Designing a nanobody against a ComGF family competence protein

How does a binder grip a surface built mostly from beta strands? Such a site offers exposed aromatic rings that can be covered, backbone groups that can take hydrogen bonds, and charged side chains of both signs. The chemical problem is to bury the nonpolar parts without stranding the polar ones. Our target is the ComGF family competence protein of Sharpea porci, possibly a single domain of it, and our binder is a nanobody. Nothing here is measured experimentally: structures and binding effects alike are computational predictions.

Target sequence: MKIPKVQLDSDVSVGVKQLSDYLMTGVVESHNVELVYKDRENQEFRVFLNDHRLVKTPGYETLIMNIDEISFFEENDFLFIRIKRGHREFEYLIGDLYEKNSREIEEEHEEEIP

Starting nanobody: QVQLAETGGGLVQPGGARTLSCAASESLSKINAMGWYRQAPGKPRELVAEIINIGRTFYGDSLKGRFTISRDNAANTVNLQMNNLAPEDTALYYCNAAVADEDGVNQYWGQGTQVTVSS

Predicted structure:
């Protein structure tokens, strides 16, 4: 990737860091168009795009304003968010899914007991 | 500026049911999220339920599927159906609304309505 001309969108990185912090103390359950996780008190939260805002609900906490698109994707057991704002696109590491993915494989093998 | 008015509180026997209603001074189409929170004496306020502008609902984990939030656009109200009530549900129930504008998101609160489940 070429090093682009610097554009300062510090609110994006601040919001992403806050999301990463939430995920560090929680358990990610799914990550399609929206991210689903549970906190330490087993309360389920969803993170998704609503009215150009990355929001965490319940509570309707706005993590980032003025964004056009988001997607969550997994690569090598790491979780990423891709964010589009106008002509700019950002990618951030937000979590590690190795432990979760390993548990799901173990559960599948247990169900196949002859 | 959104004003919220809760109704439907009162005394209920254990195992009973009750519906709380919240009327908003603005059209629900202009409100991004509405919900119910509750606070028992000596405890922090906690989420009960939330419904957002696209119709999706969210619930506090401790409710065990006994509560249902819904929106009535014709009445301009958000309703909380509470079933199988227990003394632990005794609390002051608050309506909340979140309204986004170009400057951010503003939160509005009702005065609260008391639900008391006699033991």
């Amino acid at each position: 990737m070429k090093i682009p001309k610097v554009q300062l969108d510090s609110d994006v990185s601040v919001g992403v860091k806050q999301l990463s912090d939430y995920l560090m103390t929680g358990v990610v359950e799914s990550h399609n168009v929206e991210l689903v996780y549970k906190d330490r008190e087993n309360q389920e939260f969803r993170v998704f795009l609503n009215d150009h805002r990355l929001v965490k609900t319940p509570g309707y906490e706005t993590l980032i304003m003025n964004i056009d698109e988001i997607s969550f994707f997994e690569e090598n057991d790491f979780l990423f968010i891709r964010i589009k704002r106008g002509h700019r696109e950002f990618e951030y590491l937000i979590g590690d899914l190795y432990e979760k993915n390993s548990r799901e494989i173990e559960e599948e093998h247990e169900e196949e007991i002859p | 500026q959104v004003q919220l008015a809760e109704t439907g509180g009162g005394l209920v026997q254990p195992g009973g049911a009750r519906t709380l209603s919240c009327a908003a001074s603005e059209s629900l189409s202009k409100i991004n999220a509405m919900g119910w929170y509750r606070q028992a004496p000596g405890k922090p306020r906690e989420l009960v339920a939330e419904i957002i502008n696209i119709g999706r609902t969210f619930y506090g984990d401790s409710l065990k599927g006994r509560f249902t939030i819904s929106r009535d656009n014709a009445a301009n109200t958000v309703n909380l159906q509470m079933n199988n009530l227990a003394p632990e549900d005794t609390a002051l129930y608050y309506c909340n609304a979140a309204v986004a504008d170009e400057d951010g998101v503003n939160q509005y609160w009702g005065q609260g309505t008391q639900v008391t489940v006699s033991s």

Numbering runs sequentially along each chain and follows no antibody scheme. At the start, the binder's CDR1 and CDR3 loops meet the target's Tyr60, while CDR2 lies across the target's Phe48, Thr57 and Pro58. Every substitution is in the binder, and each mutant is made from and compared with the baseline, the best design so far.

With V105T in place, predicted binding rises. Val105, in CDR3, simply rests against the target's Tyr60. Threonine has nearly the same shape and keeps that contact, but it carries a hydroxyl, and the residue now hydrogen-bonds to the target's Thr62 and to the backbone of Tyr60 and Thr62. Other contacts shift too, with the binder's Gln107 reaching the backbone of target Gly59. The likely lesson is that polarity pays where partners are waiting. This mutant becomes the baseline.

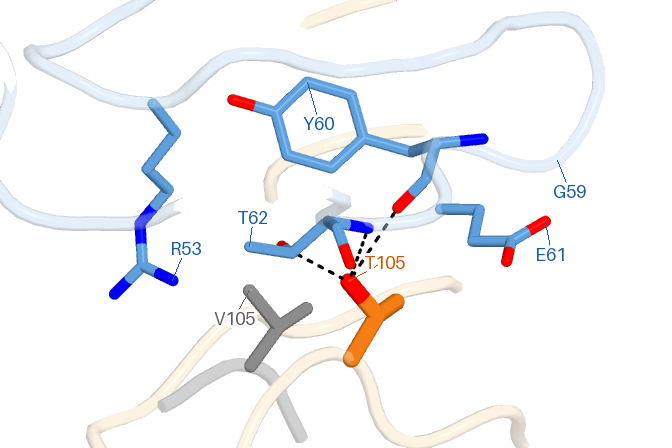
V105T near target Gly59, Tyr60, Glu61 and Thr62, with the old side chain in gray, the new one in orange and target residues in blue. Each close-up shows one of several predicted models, with close polar atoms joined by dashes; the text counts only contacts that most of the models share.

Introduce T105L and what you get is a predicted decline in binding. Leucine still touches the target's Tyr60, but the hydrogen bonds from this position vanish, as does the one from binder Gln107. Extra hydrocarbon apparently cannot replace them, so Thr105 stays.

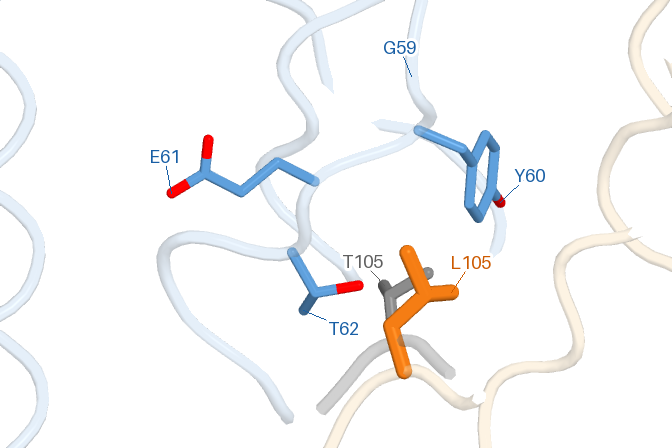
T105L beside target Gly59, Tyr60, Glu61 and Thr62.

Here is the call for D103E: computed binding is essentially flat. This CDR3 residue only grazes the target's Met65, whether it is aspartate or glutamate. Lengthening an acid that has no real partner seems to matter little, and the baseline is unchanged.

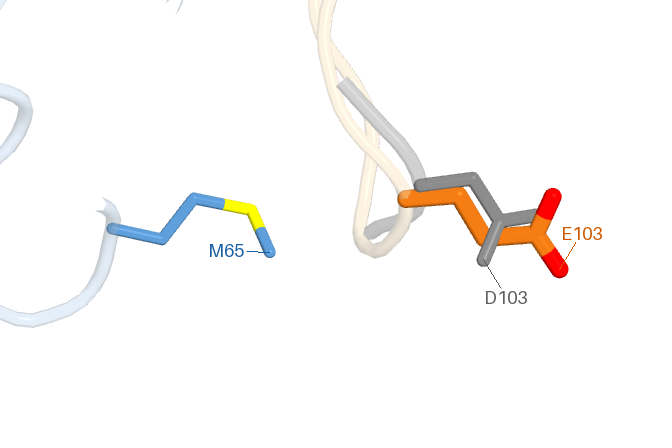
D103E shown with target Met65.

With R56Y in place, modelled binding rises. Arg56, in CDR2, forms a salt bridge with the target's Glu34, but also sits close to the like charge of target Arg46. Tyrosine hydrogen-bonds to Glu34 and lays its ring against both Glu34 and Phe48. Giving up a salt bridge is probably worthwhile here because the neutral ring keeps a polar link, removes the repulsion and covers nonpolar surface. Tyr56 joins Thr105 in the baseline.

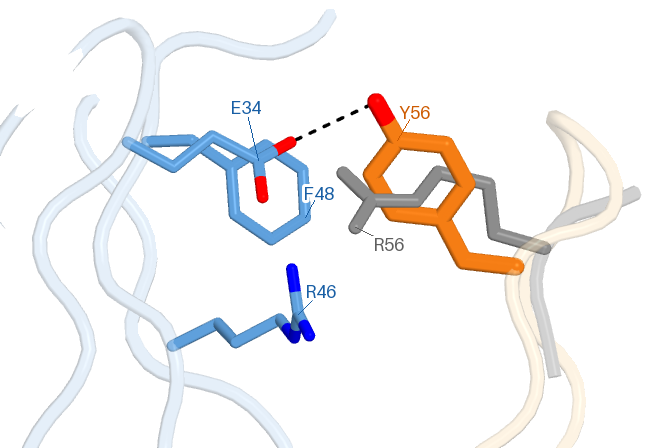
R56Y among target Glu34, Arg46 and Phe48.

Introduce I52L+F58A and the prediction is an improvement in binding. Both positions are in CDR2. Ile52 touches the target's Phe48, whereas leucine, branching farther from the backbone, reaches Thr57 and Tyr60 as well. Shrinking Phe58 to alanine gives up contact with target Arg46 and Thr57 but keeps Pro58, and the binder's Glu50 regains a hydrogen bond to Thr57 that lapsed with R56Y. Removing the ring may give the leucine room, though we cannot divide the credit. Both substitutions are carried forward.

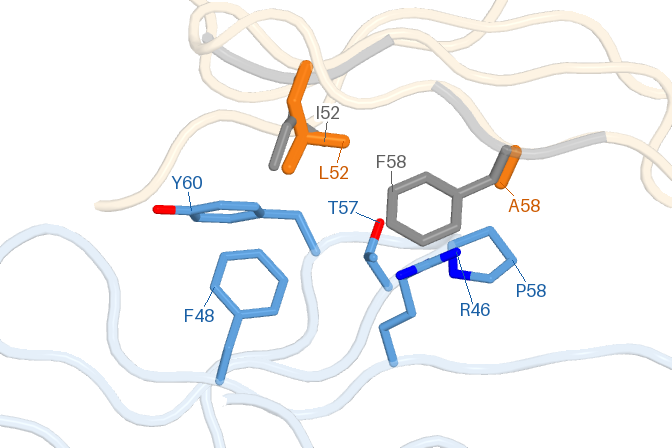
I52L+F58A against target Arg46, Phe48, Thr57, Pro58 and Tyr60.

The call for E50G is that predicted binding is sharply down. Glu50, at the base of CDR2, hydrogen-bonds to the target's Thr57 and the backbone of Gly59 while leaning on Pro58. Glycine makes no steady contact, and the binder's Asn32 also loses its hydrogen bond to target Tyr60. The glutamate seems to anchor this strand-and-loop segment of the target, and we keep it.

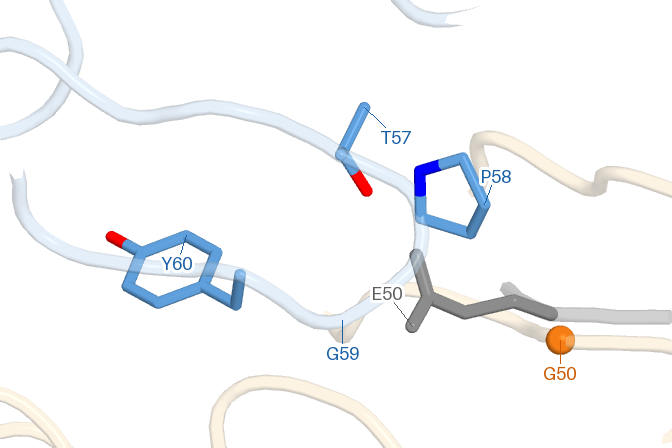
E50G next to target Thr57, Pro58, Gly59 and Tyr60.

With G104P in place, binding is expected to fall. Gly104, in CDR3, only skims the target's Arg53, Thr62 and Met65. Proline sits more firmly against Thr62 and Met65, and binder Asn32 gains hydrogen bonds. However, the binder's Leu52 loses contact with target Tyr60, Thr105 loses its bond to that residue's backbone, and Asp61 loses its bond to target Asn42. A rigid ring may deny the loop a shape that glycine allows. The baseline stands.

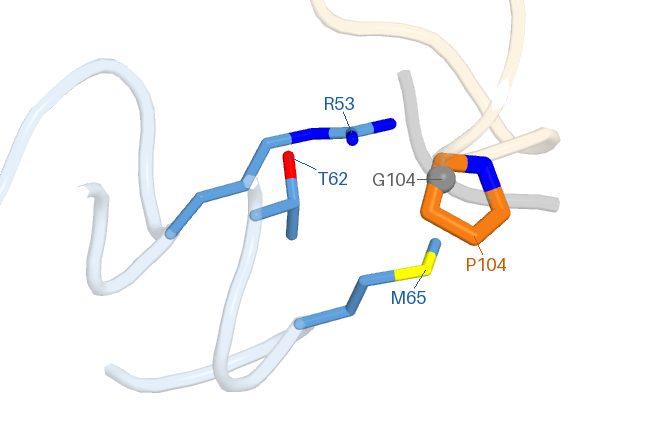
G104P facing target Arg53, Thr62 and Met65.

Introduce I54N+Y56L and you get a decline in computed binding. In the baseline, both CDR2 residues lie against the target's Phe48. Asn54 leaves that ring and merely brushes target Asn50, while Leu56 keeps Phe48 but loses all contact with Glu34. Either loss could explain the result, and neither substitution is kept.

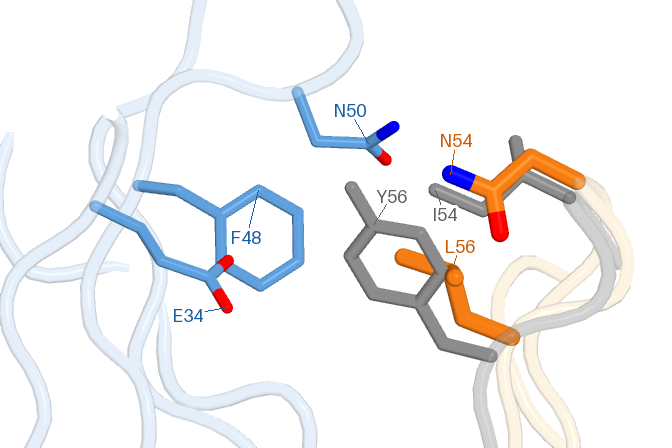
I54N+Y56L with target Glu34, Phe48 and Asn50.

For Y56D+A100L, the call is that modelled binding is far down. Asp56 forms a salt bridge with the target's Arg46 but abandons Glu34 and Phe48, and binder Ile54 comes off Phe48 too. In CDR3, Leu100 touches target Arg53 and Tyr60, just as alanine does, while binder Asn32 loses its hydrogen bond to Tyr60. Uncovering Phe48 and crowding position 100 are both plausible costs. A new salt bridge does not rescue the pair, which is discarded.

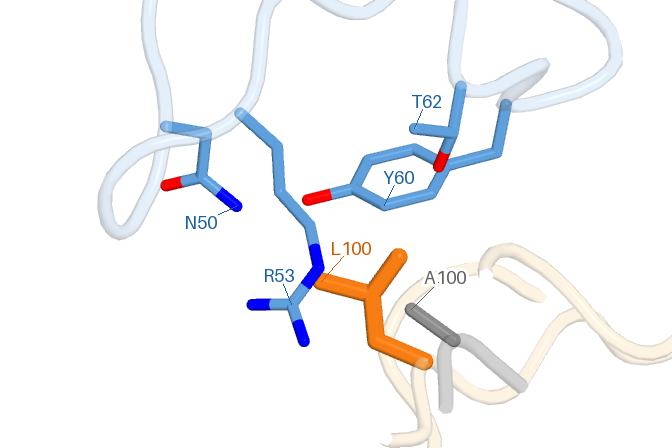
The A100L substitution of this pair, near target Asn50, Arg53, Tyr60 and Thr62.

With A100Y in place, predicted binding falls steeply. Ala100 nestles against the target's Arg53 and Tyr60. Tyrosine hydrogen-bonds to Arg53 and extends to Met65, but no longer touches Tyr60, and binder Thr105 loses its bond to the backbone of target Thr62. This substitution comes alone, so it is better evidence that the position has little room for bulk. Alanine remains.

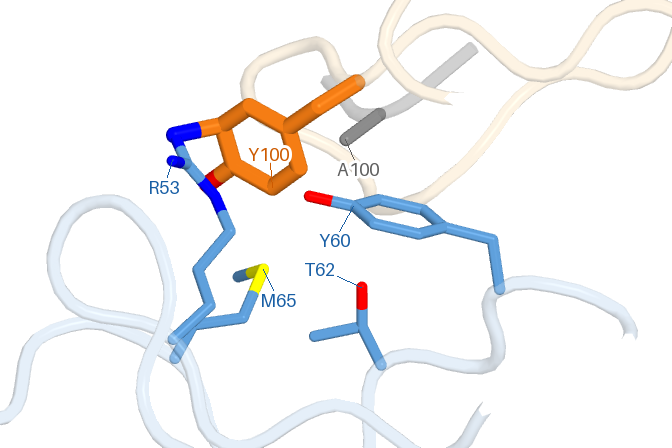
A100Y among target Arg53, Tyr60, Thr62 and Met65.

Introduce A33P+A100L and the result is a large predicted decline in binding. In the baseline, Ala33 of CDR1 lightly touches the target's Tyr60, and Ala100 meets Arg53 and Tyr60. The mutant cannot be placed reliably on the target, so there are no new contacts to interpret. Proline might distort CDR1, or leucine might crowd CDR3, but these are guesses. We keep both alanines.

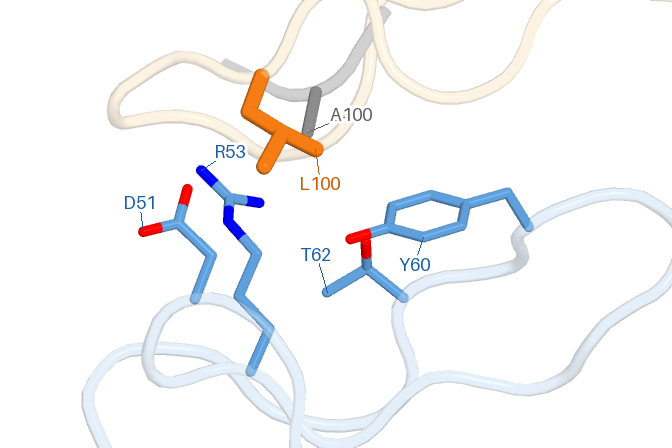
The A100L substitution of this pair, with target Asp51, Arg53, Tyr60 and Thr62.

Here is the call for L52V: expected binding is down. Leu52 spans the target's Phe48, Thr57 and Tyr60, and the shorter valine keeps Thr57 and Tyr60 but misses Phe48. Recall that isoleucine reaches Phe48 without the others. The position appears to reward a side chain that bridges both aromatic rings, so leucine stays.

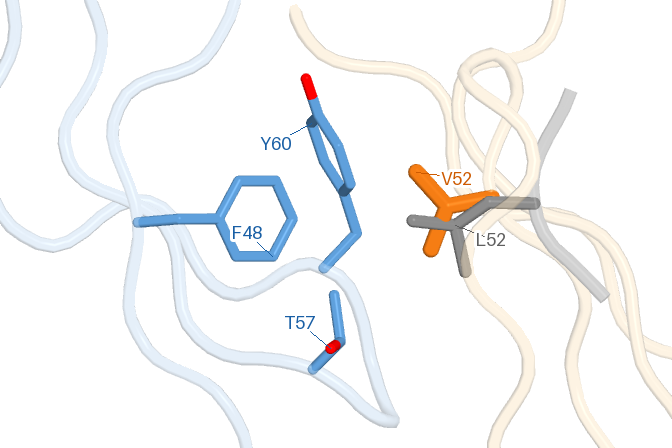
L52V beside target Phe48, Thr57 and Tyr60.

With A98I in place, computed binding falls a long way. Ala98, in CDR3, makes only glancing contact with the target's Gly59 and Tyr60. Isoleucine presses on both, but binder Thr105 loses its contact with Tyr60 and its bond to that residue's backbone. The larger side chain probably displaces a more valuable neighbor, and it is not adopted.

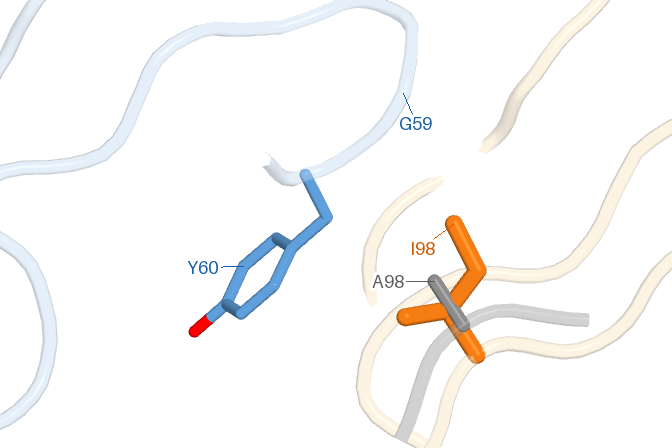
A98I against target Gly59 and Tyr60.

Introduce E102Y+G104N and what you get is weaker predicted binding. Both original CDR3 residues lie at the fringe of the site, near the target's Arg53 and Met65. Tyr102 hydrogen-bonds to Arg53, though through its own backbone, and Asn104 only grazes Arg53. Meanwhile binder Ala100 slips off target Tyr60. The contacts do not clearly explain the decline or assign it to either substitution. The baseline holds.

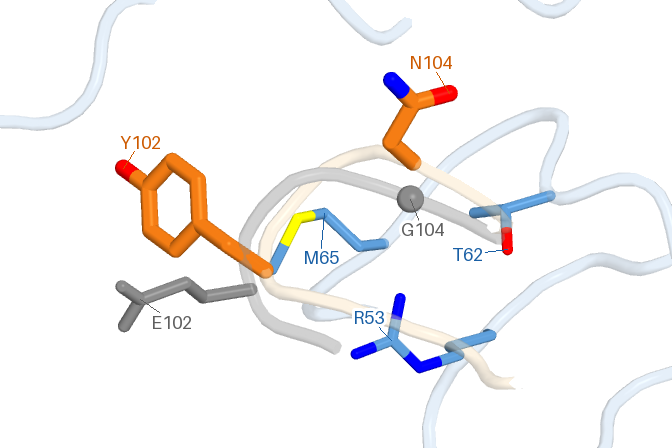
E102Y+G104N near target Arg53, Thr62 and Met65.

The call for G104Y is that modelled binding is down. Where glycine skims the target's Arg53, Thr62 and Met65, the large ring finds only a faint contact with Met65. Binder Thr105 loses its bonds to the target backbone, and Ala100 leaves target Tyr60. Every replacement tried for Gly104 accompanies some disturbance around Tyr60, which suggests that glycine helps the loop seat its neighbors. It stays.

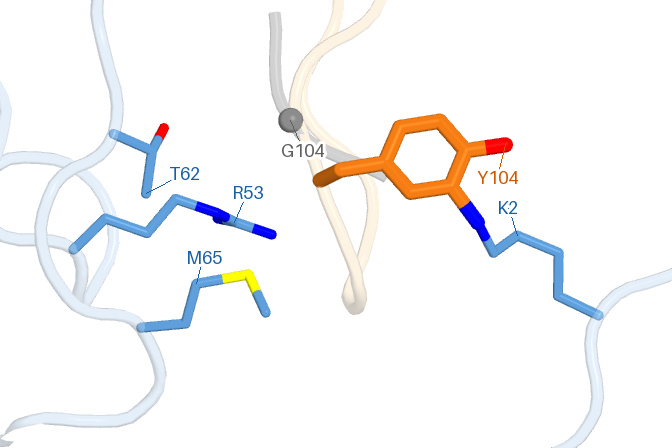
G104Y shown with target Arg53, Thr62 and Met65.

With T105R in place, predicted binding falls sharply. Arginine keeps threonine's contact with the target's Tyr60 and the hydrogen bond to its backbone, but loses the bonds to Thr62. Binder Ala100 also comes away from Tyr60. Taken with valine and leucine, this suggests that the position needs compactness and a well-placed hydroxyl together. Thr105 is retained.

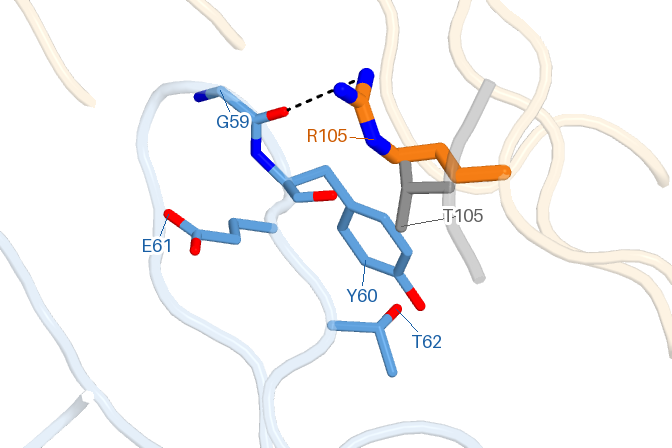
T105R beside target Gly59, Tyr60, Glu61 and Thr62.

The best design overall is therefore V105T+R56Y+I52L+F58A. It is predicted to bind far better than the starting nanobody, although confidence in its modelled interface is only moderate.

Final nanobody: QVQLAETGGGLVQPGGARTLSCAASESLSKINAMGWYRQAPGKPRELVAEILNIGYTAYGDSLKGRFTISRDNAANTVNLQMNNLAPEDTALYYCNAAVADEDGTNQYWGQGTQVTVSS

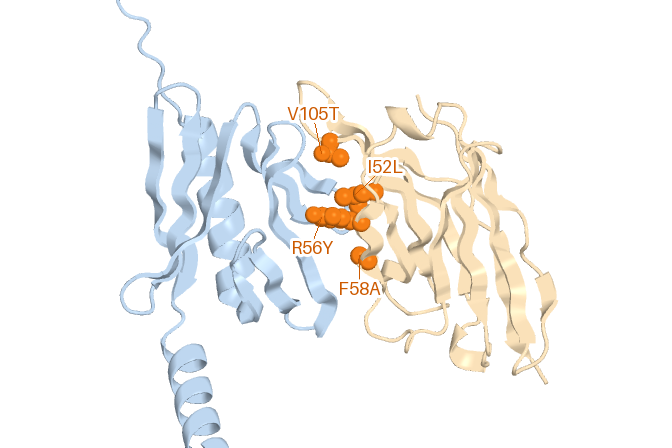
The whole final complex, with the target in pale blue, the binder in pale orange and the side chains that differ from the start as orange spheres.

What does this target want from a binder? The predictions favor covering its two exposed rings, Phe48 and Tyr60, while satisfying the polar groups around them. On the binder, that means a leucine at 52 to bridge the rings, Ile54 against Phe48, and a neutral aromatic at 56 that touches Phe48 and hydrogen-bonds to Glu34. It also means glutamate at 50 for the target's Thr57 and Gly59, and threonine at 105 for its Tyr60 and Thr62. Binder Asn32, Tyr59 and Asp61 supply further hydrogen bonds, though none is varied here, and alanine at 58 is supported only in company with Leu52.

The predictions disfavor bulk at binder positions 98 and 100, replacing Gly104, shortening Leu52, and stripping the polar groups from 50 or 105. At 56, they prefer tyrosine to arginine despite the salt bridge. On this surface, a new contact is expected to help only if it does not cost the more valuable ones around the target's Phe48 and Tyr60.